A binder for this site on peptide deformylase, from an unclassified Elusimicrobiota bacterium, had to meet a chemically mixed surface. Exposed loop backbone offered hydrogen bonds, small nonpolar patches offered packing, and acidic and basic side chains lay close to both. A series of nanobody variants was compared against this surface. Every complex described here was a prediction, and each effect on binding was read from the score of its modelled interface, with nothing measured.

Target sequence: MSLLPIVKMGEPVLRKKTVPVTAFDEALRQILEDMFQTMYAAPGVGLAANQVGLTGRFAVIDVHSEGKRRPMAIINPVIESRSGKIIEEEGCLSIPGFAARIKRSARVRVRAIDQNGLPVVIEGEGLLARCLQHEIDHLNGVFYIDHLSLLQRLRIKREIARRKKSKLF

Starting nanobody: QLQLVESGGGLVQAGGSMRLSCAASGSIDDYPAGWHRQAPGKQRELVAAIRDGRTIYDDSVKGRFTISRDNTKNTVYLQMNSLKVEDTAVYYCARGSPAAINAPYWGQGTQVTVSS

Co-folded model of the target and the binder:
Amino acid sequence: MSLLPIVKMGEPVLRKKTVPVTAFDEALRQILEDMFQTMYAAPGVGLAANQVGLTGRFAVIDVHSEGKRRPMAIINPVIESRSGKIIEEEGCLSIPGFAARIKRSARVRVRAIDQNGLPVVIEGEGLLARCLQHEIDHLNGVFYIDHLSLLQRLRIKREIARRKKSKLF
Amino acid sequence: QLQLVESGGGLVQAGGSMRLSCAASGSIDDYPAGWHRQAPGKQRELVAAIRDGRTIYDDSVKGRFTISRDNTKNTVYLQMNSLKVEDTAVYYCARGSPAAINAPYWGQGTQVTVSS
């Protein structure tokens, strides 16, 4: 198992839509395991393939709910339905040092393929629902800051540019 | 509002050893926890992580560094042996956040300086 480099905001791969996965083989399972280890070391609760420079449509999630971990891989995910509203703080491993309160659906139903190539339906609430939406956004080239007002988004982008010039990003 | 406080840094000669400690004000059990470092002029990088007794190391430190934790003391350790000048960095402790997506709790950092 190895740690994958996490690409930072500004890298083009983060803005490209991911390509559906068609091969569900041991190579994919090894990549998913490397992504889990990278996510744990970061540390984070979710990581999308394009955040590690890959173009396939997959992500890993491990939210800690009620004292238990729920690791999962989601391949070719589609949100089938969503309901409710929740506003809580989000950060991004590709935008270190920033966080903001983001409105999400409080509940989602996601259809995907799991790490064994089998269909799965995930009923997410709370943190899991938020994490699913966050990672699926990444797979569509969307950052959490894209949900902020234009003024807030520009403020963050200016601060990122400042930190890059000072080599603090 | 979890607090993380690193200690144990300082000056050490190349080839020496040092142990860093990260005391948490709350539970670290069942959460990813680990160490990062930031050398002058470089981006912060992953060093080591631990979850449920399983360990992950960057290749640059494998065999020299050992991460551990004591859940009863809510403390994460980094034992650093055979230190090299290139290990000079500010070392940060991090723990995953249960309430926020990918906004881990960070310590303030502790300086490790390895002299030749």

Residues are numbered sequentially along each chain, without an antibody numbering scheme. At the start, the nanobody's CDR3 set I101 against target E90, R130, C131 and H134, while its framework and CDR2 covered the area around target A41. Each step modified the baseline, meaning the best design up to that point, and all mutations were in the binder.

The first step, R51→Y in CDR2, made predicted binding much stronger. The arginine had packed against target Y40 and formed a salt bridge with target D62, but it also lay against the like charge of target R69. Tyrosine kept the Y40 contact and both touched and hydrogen-bonded to target Q37. Relief of the repulsion, together with aromatic packing, probably outweighed the loss of the D62 salt bridge and of another between binder D52 and target R69. Y51 entered the baseline.

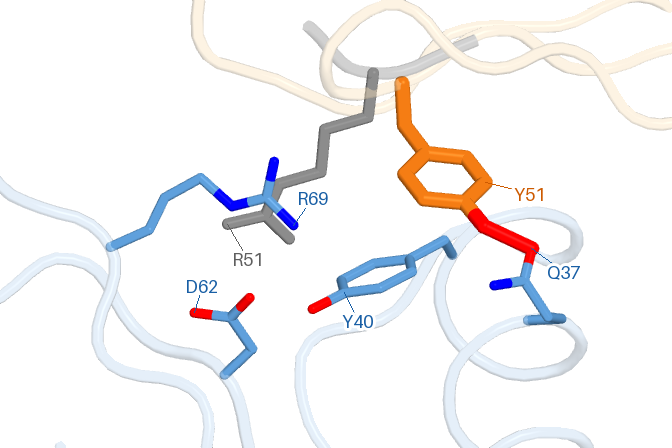
R51→Y is shown with the old side chain in gray, the new one in orange, and target Q37, Y40, D62 and R69 in blue. Each close-up shows one of several predicted models, with close polar atoms joined by dashes; the text follows the consensus of the predictions, so the two can differ.

With P104→W in CDR3, computed binding went down sharply. Proline had rested on target P43 alone, whereas tryptophan also reached target A42 and L93 and hydrogen-bonded to the P43 backbone. Elsewhere, binder H36 lost its bond to the target A41 backbone, and binder Y51 its bond to target Q37. The bulky ring may have shifted the surrounding interface at a cost that the new contacts could not repay. Proline stayed.

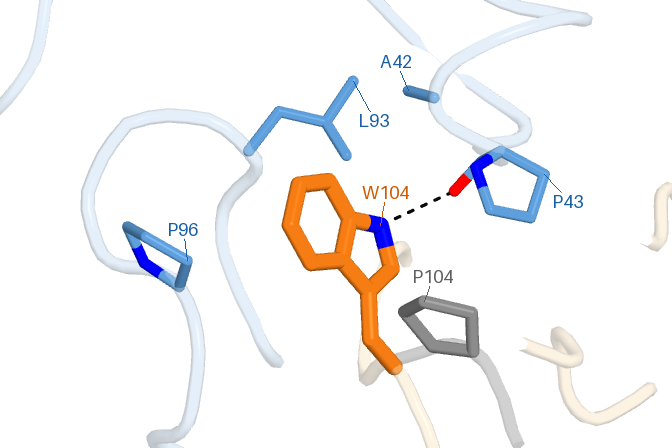
P104→W is shown near target A42, P43, L93 and P96.

S97→N, also in CDR3, was superior by the score and was carried forward. Serine had only grazed target V45, and asparagine made no lasting contact with the target. Hydrogen bonds from binder Y51 to target Q37 and from the binder A99 backbone to target R130 disappeared, so the contacts did not explain the gain.

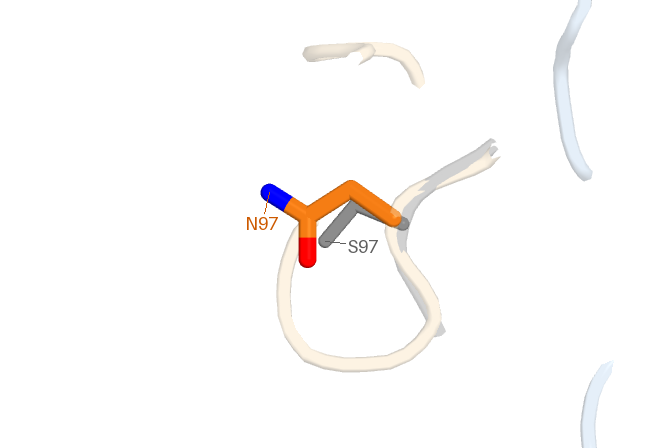
S97→N is shown with no target residue close enough to draw.

At the same position, N97→I made the modelled interaction much weaker, and asparagine was retained. Neither residue touched the target consistently. Binder I101 gained contact with target L127, while binder Q43 lost a hydrogen bond to the target F169 backbone. A branched, nonpolar residue may have suited the loop's conformation poorly, although these contacts could not establish that.

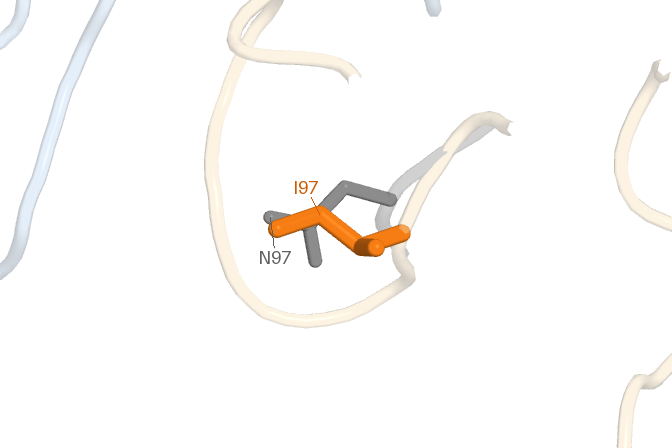
N97→I appears without target residues, none being near enough.

Predicted binding was far weaker after Y51→F + I101→D, and both were dropped. In this baseline the tyrosine hydrogen-bonded to target D62 and R69; phenylalanine lost those bonds while packing against target Y40, H64 and R69. Aspartate gave up the isoleucine's packing with target E90, R130 and H134 and brought a negative charge close to target E90 and E135. Repulsion was a plausible cause, but the two mutations' shares could not be separated.

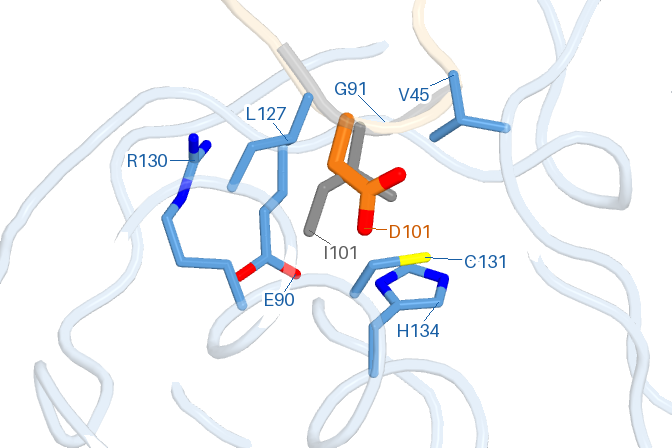
I101→D is shown among target V45, E90, G91, L127, R130, C131 and H134.

G96→P in CDR3 left computed binding about level. Proline settled against target P43, which glycine had scarcely reached, and the backbones of binder D30 and A99 gained hydrogen bonds to target R69 and R130, respectively. These additions brought no clear advantage, so the baseline was unchanged.

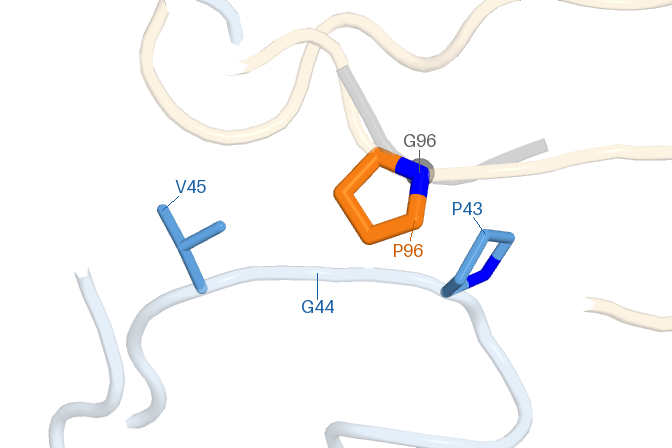
G96→P is shown beside target P43, G44 and V45.

D52→G in CDR2 was expected neither to help nor to hurt. The aspartate had no stable partner in this baseline, and glycine only brushed target R69. Little was exchanged at the interface, which fitted the neutral result, and the baseline again stood.

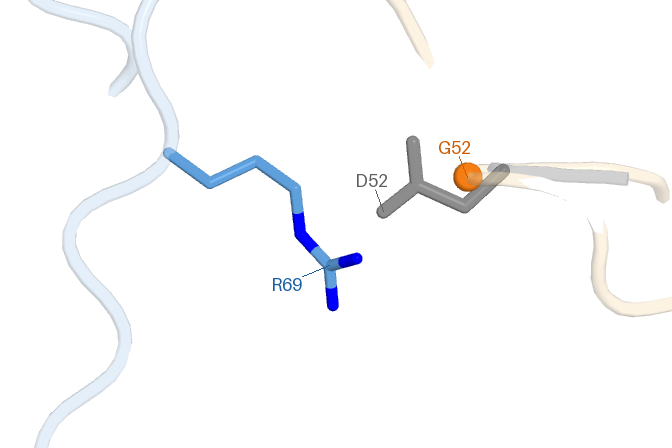
D52→G is shown near target R69.

When the two were combined as D52→G + G96→P, the modelled interaction got stronger. The local contacts matched those of the single mutations, with proline against target P43 and glycine just reaching target R69. In CDR1, however, binder D29 now packed against target G67, and binder D30 hydrogen-bonded to the backbones of target G67 and R69. A more flexible CDR2 and a stiffer CDR3 may together have let CDR1 settle onto this target loop. The pair joined the baseline.

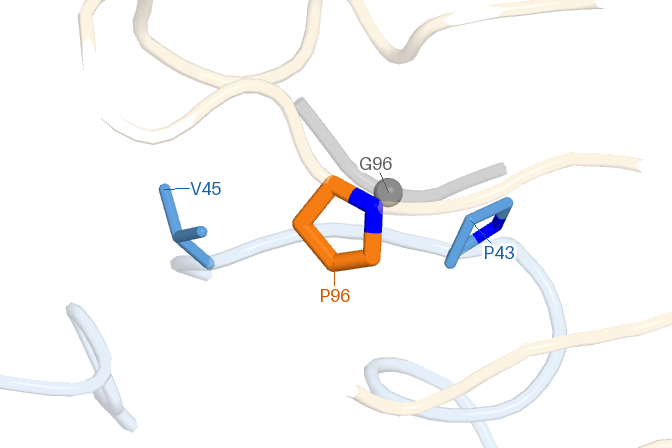
G96→P, one mutation of the pair, is shown with target P43 and V45.

A49→V in CDR2 made no appreciable difference to predicted binding. Both side chains lay against target A41, so the extra methyl groups seemed to fit without finding another partner. Alanine was kept.

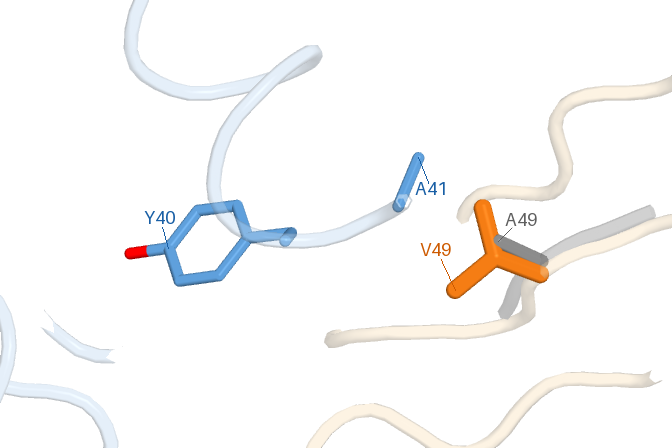
A49→V is shown next to target Y40 and A41.

Computed binding went down with I101→N. Asparagine kept the backbone hydrogen bond to target G91 and still touched target E90 and C131, but lost the backbone bond to target E89 and the packing with target R130 and H134. Binder D30 also lost its hold on target G67 and R69. A polar amide probably filled this pocket less well than the branched hydrocarbon, which remained in the baseline.

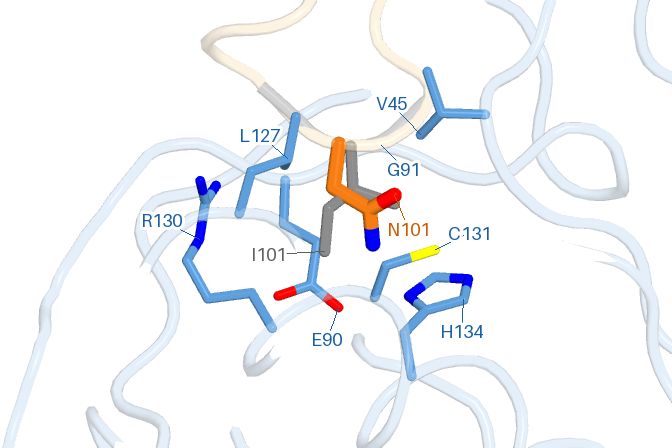
I101→N is shown with target residues including E90, G91, R130, C131 and H134.

The next step, I101→Y, was inferior by the score and was set aside. Tyrosine preserved both backbone bonds, extended to target V45, G46 and L127, and hydrogen-bonded to target E135. It lost contact with target R130, however, while binder N102 came away from target C92 and binder D29 from target G67. Accommodating the ring may have disturbed the fit of the rest of the binder.

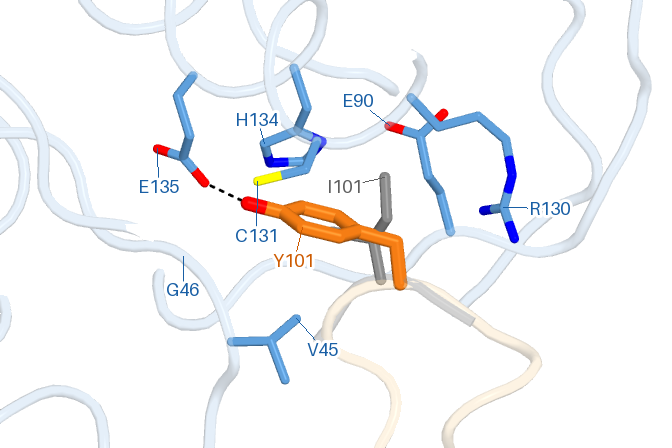
I101→Y is shown among target V45, G46, E90, R130, C131, H134 and E135.

In CDR1, D30→Q + Y31→S was expected to hurt binding greatly, and neither was kept. The aspartate had bonded to the backbones of target G67 and R69 and packed along target K68 and R69, while the tyrosine lay against target H64 and G67. Their replacements made only glancing contacts, and binder D29 and P32 lost packing too. CDR1 appeared to loosen from the target loop, though neither mutation could be singled out here.

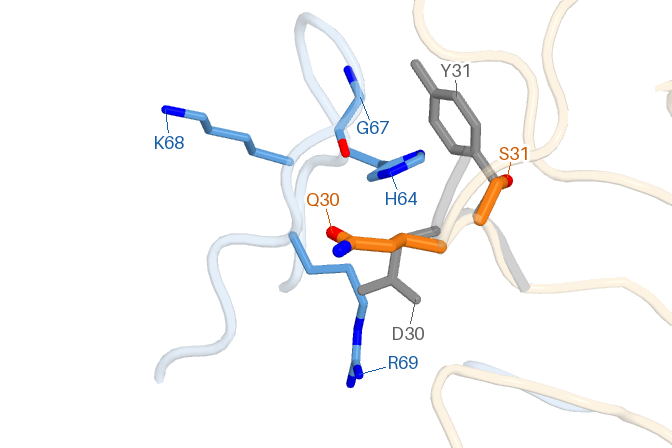
D30→Q + Y31→S is shown alongside target H64, G67, K68 and R69.

A99→S + I101→F in CDR3 made predicted binding much weaker, leaving the baseline as it was. Serine lacked the backbone hydrogen bond that alanine had made to target R130. Phenylalanine added contacts with target V45 and L127 but lost the backbone bond to target E89, and CDR1 lost its bonds to target G67 and R69. Extra bulk may have displaced the backbone, although the serine could also have contributed.

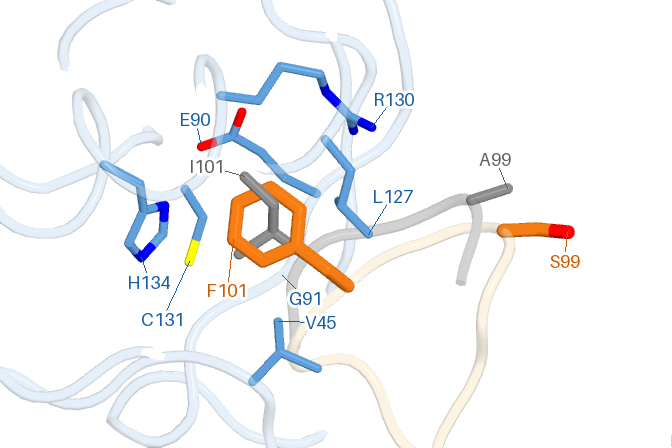
A99→S + I101→F is shown with target V45, E90, G91, L127, R130, C131 and H134.

The modelled interaction got weaker with N102→H in CDR3. The asparagine had hydrogen-bonded to the backbones of target V45 and G46 while resting on target C92 and L93. Histidine touched a wider area and bonded to target E135, but of the two backbone bonds it kept only that to G46. The compact amide probably matched the exposed backbone better, and it was retained.

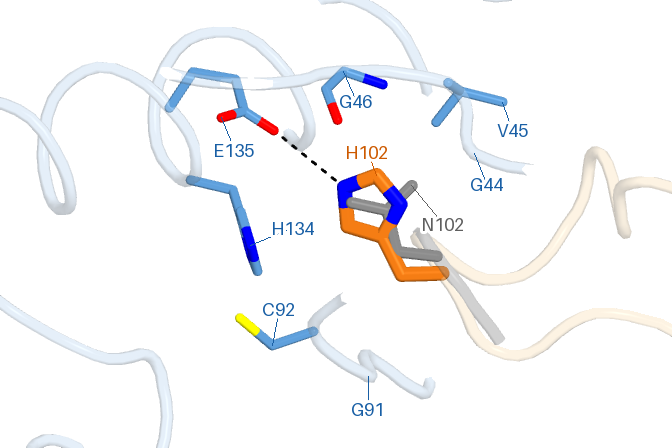
N102→H is shown among target G44, V45, G46, G91, C92, H134 and E135.

I101→T + A103→R sent computed binding down and was not adopted. Arginine formed a salt bridge with target E89 and packed against target A99, where alanine had hardly made contact. The smaller threonine lost packing with target E90 and R130 and the backbone bond to target E89, and binder A99 lost its bond to target R130. The salt bridge apparently did not offset these losses, but arginine alone was not tested.

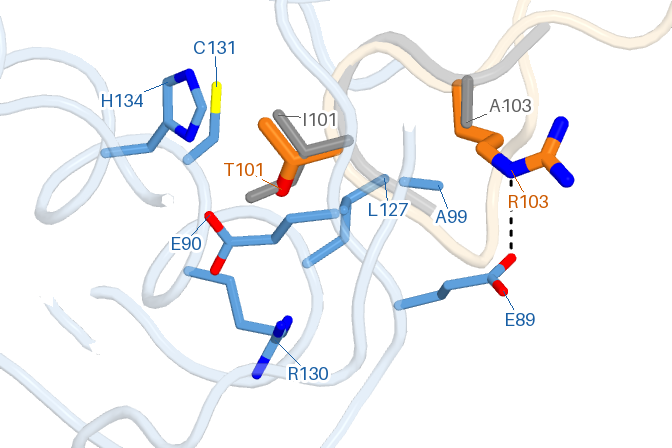
I101→T + A103→R is shown with target residues including E89, E90, A99, R130 and H134.

With Y31→Q alone, the design was far inferior by the score. Glutamine touched and hydrogen-bonded to target H64 but lacked the tyrosine's contact with target G67. Binder D29 lost its packing there, and binder D30 its bonds to target G67 and R69. This suggested that the aromatic ring helped hold its CDR1 neighbours against the target loop. Tyrosine stayed.

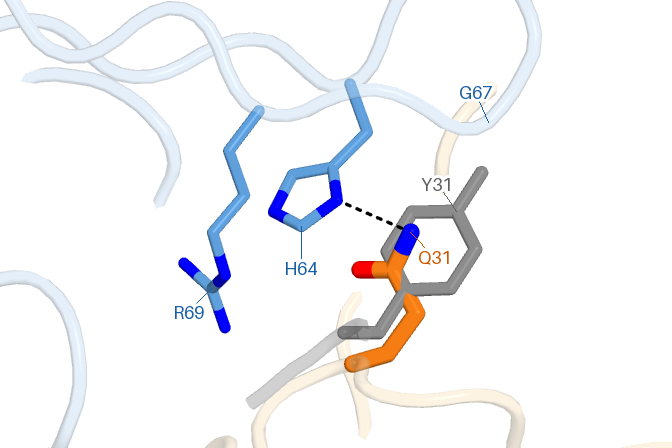
Y31→Q is shown beside target H64, G67 and R69.

A94→I, at the base of CDR3, was expected to hurt, so alanine remained. Both residues touched target P43, but with isoleucine, binder D30 lost its hydrogen bonds to target G67 and R69. The larger side chain found no new partner and may have altered how the nanobody sat.

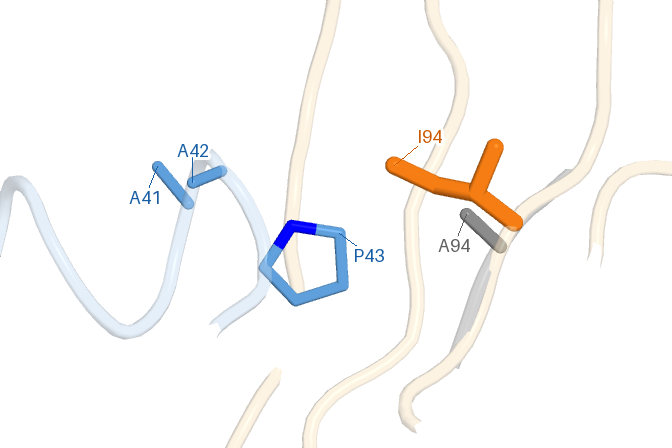
A94→I is shown near target A41, A42 and P43.

After A99→E in CDR3, predicted binding was about the same. The hydrogen bond to target R130 came from the binder's backbone and survived the exchange, while the carboxylate formed no salt bridge. Binder D30 lost its bond to the target R69 backbone without an evident cost. The baseline kept alanine.

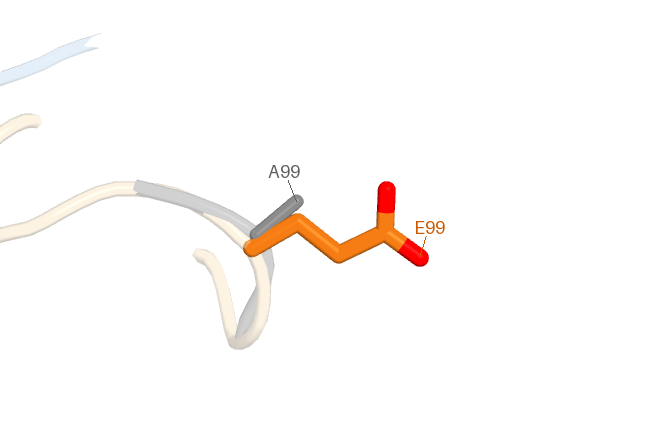
A99→E is shown with no target residue in drawing range.

The best design overall carried R51→Y + D52→G + G96→P + S97→N. Its predicted binding was much stronger than that of the starting nanobody, and its interface was modelled with confidence.

Final nanobody: QLQLVESGGGLVQAGGSMRLSCAASGSIDDYPAGWHRQAPGKQRELVAAIYGGRTIYDDSVKGRFTISRDNTKNTVYLQMNSLKVEDTAVYYCARPNPAAINAPYWGQGTQVTVSS

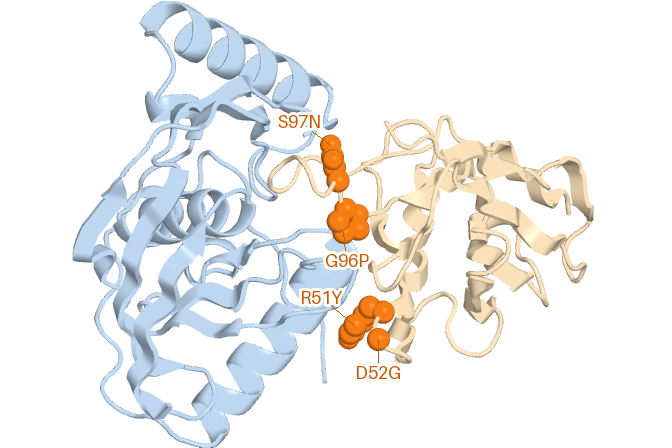
The whole final complex is shown with the target in pale blue, the binder in pale orange, and side chains that differ from the start as orange spheres.

The predictions favored a CDR3 that paired with the target's backbone and fitted its pocket without excess bulk. At binder position 101, that meant isoleucine against target E90, R130, C131 and H134; every variant with a polar, acidic or aromatic residue there fared worse, though several carried a second mutation. Position 102 favored asparagine bonded to the backbones of target V45 and G46. Around target P43, the compact binder residues A94, P96 and P104 were preferred, with P96 helping only alongside binder G52. Asparagine was the best residue tried at 97, despite having no steady contact.

Outside CDR3, the models favored tyrosine at binder position 51, against target Y40, and tyrosine at 31, which appeared to support binder D30 on the target loop from G67 to R69. Binder H36 bonded to the backbones of target A41 and A42 but was never varied, while binder positions 49 and 99 tolerated valine and glutamate, respectively. The predictions argued against positive charge beside target R69, bulky residues around target P43 and, less directly, negative charge near target E90 and E135. Larger side chains that gained contacts while costing existing backbone hydrogen bonds repeatedly gave weaker predicted binding.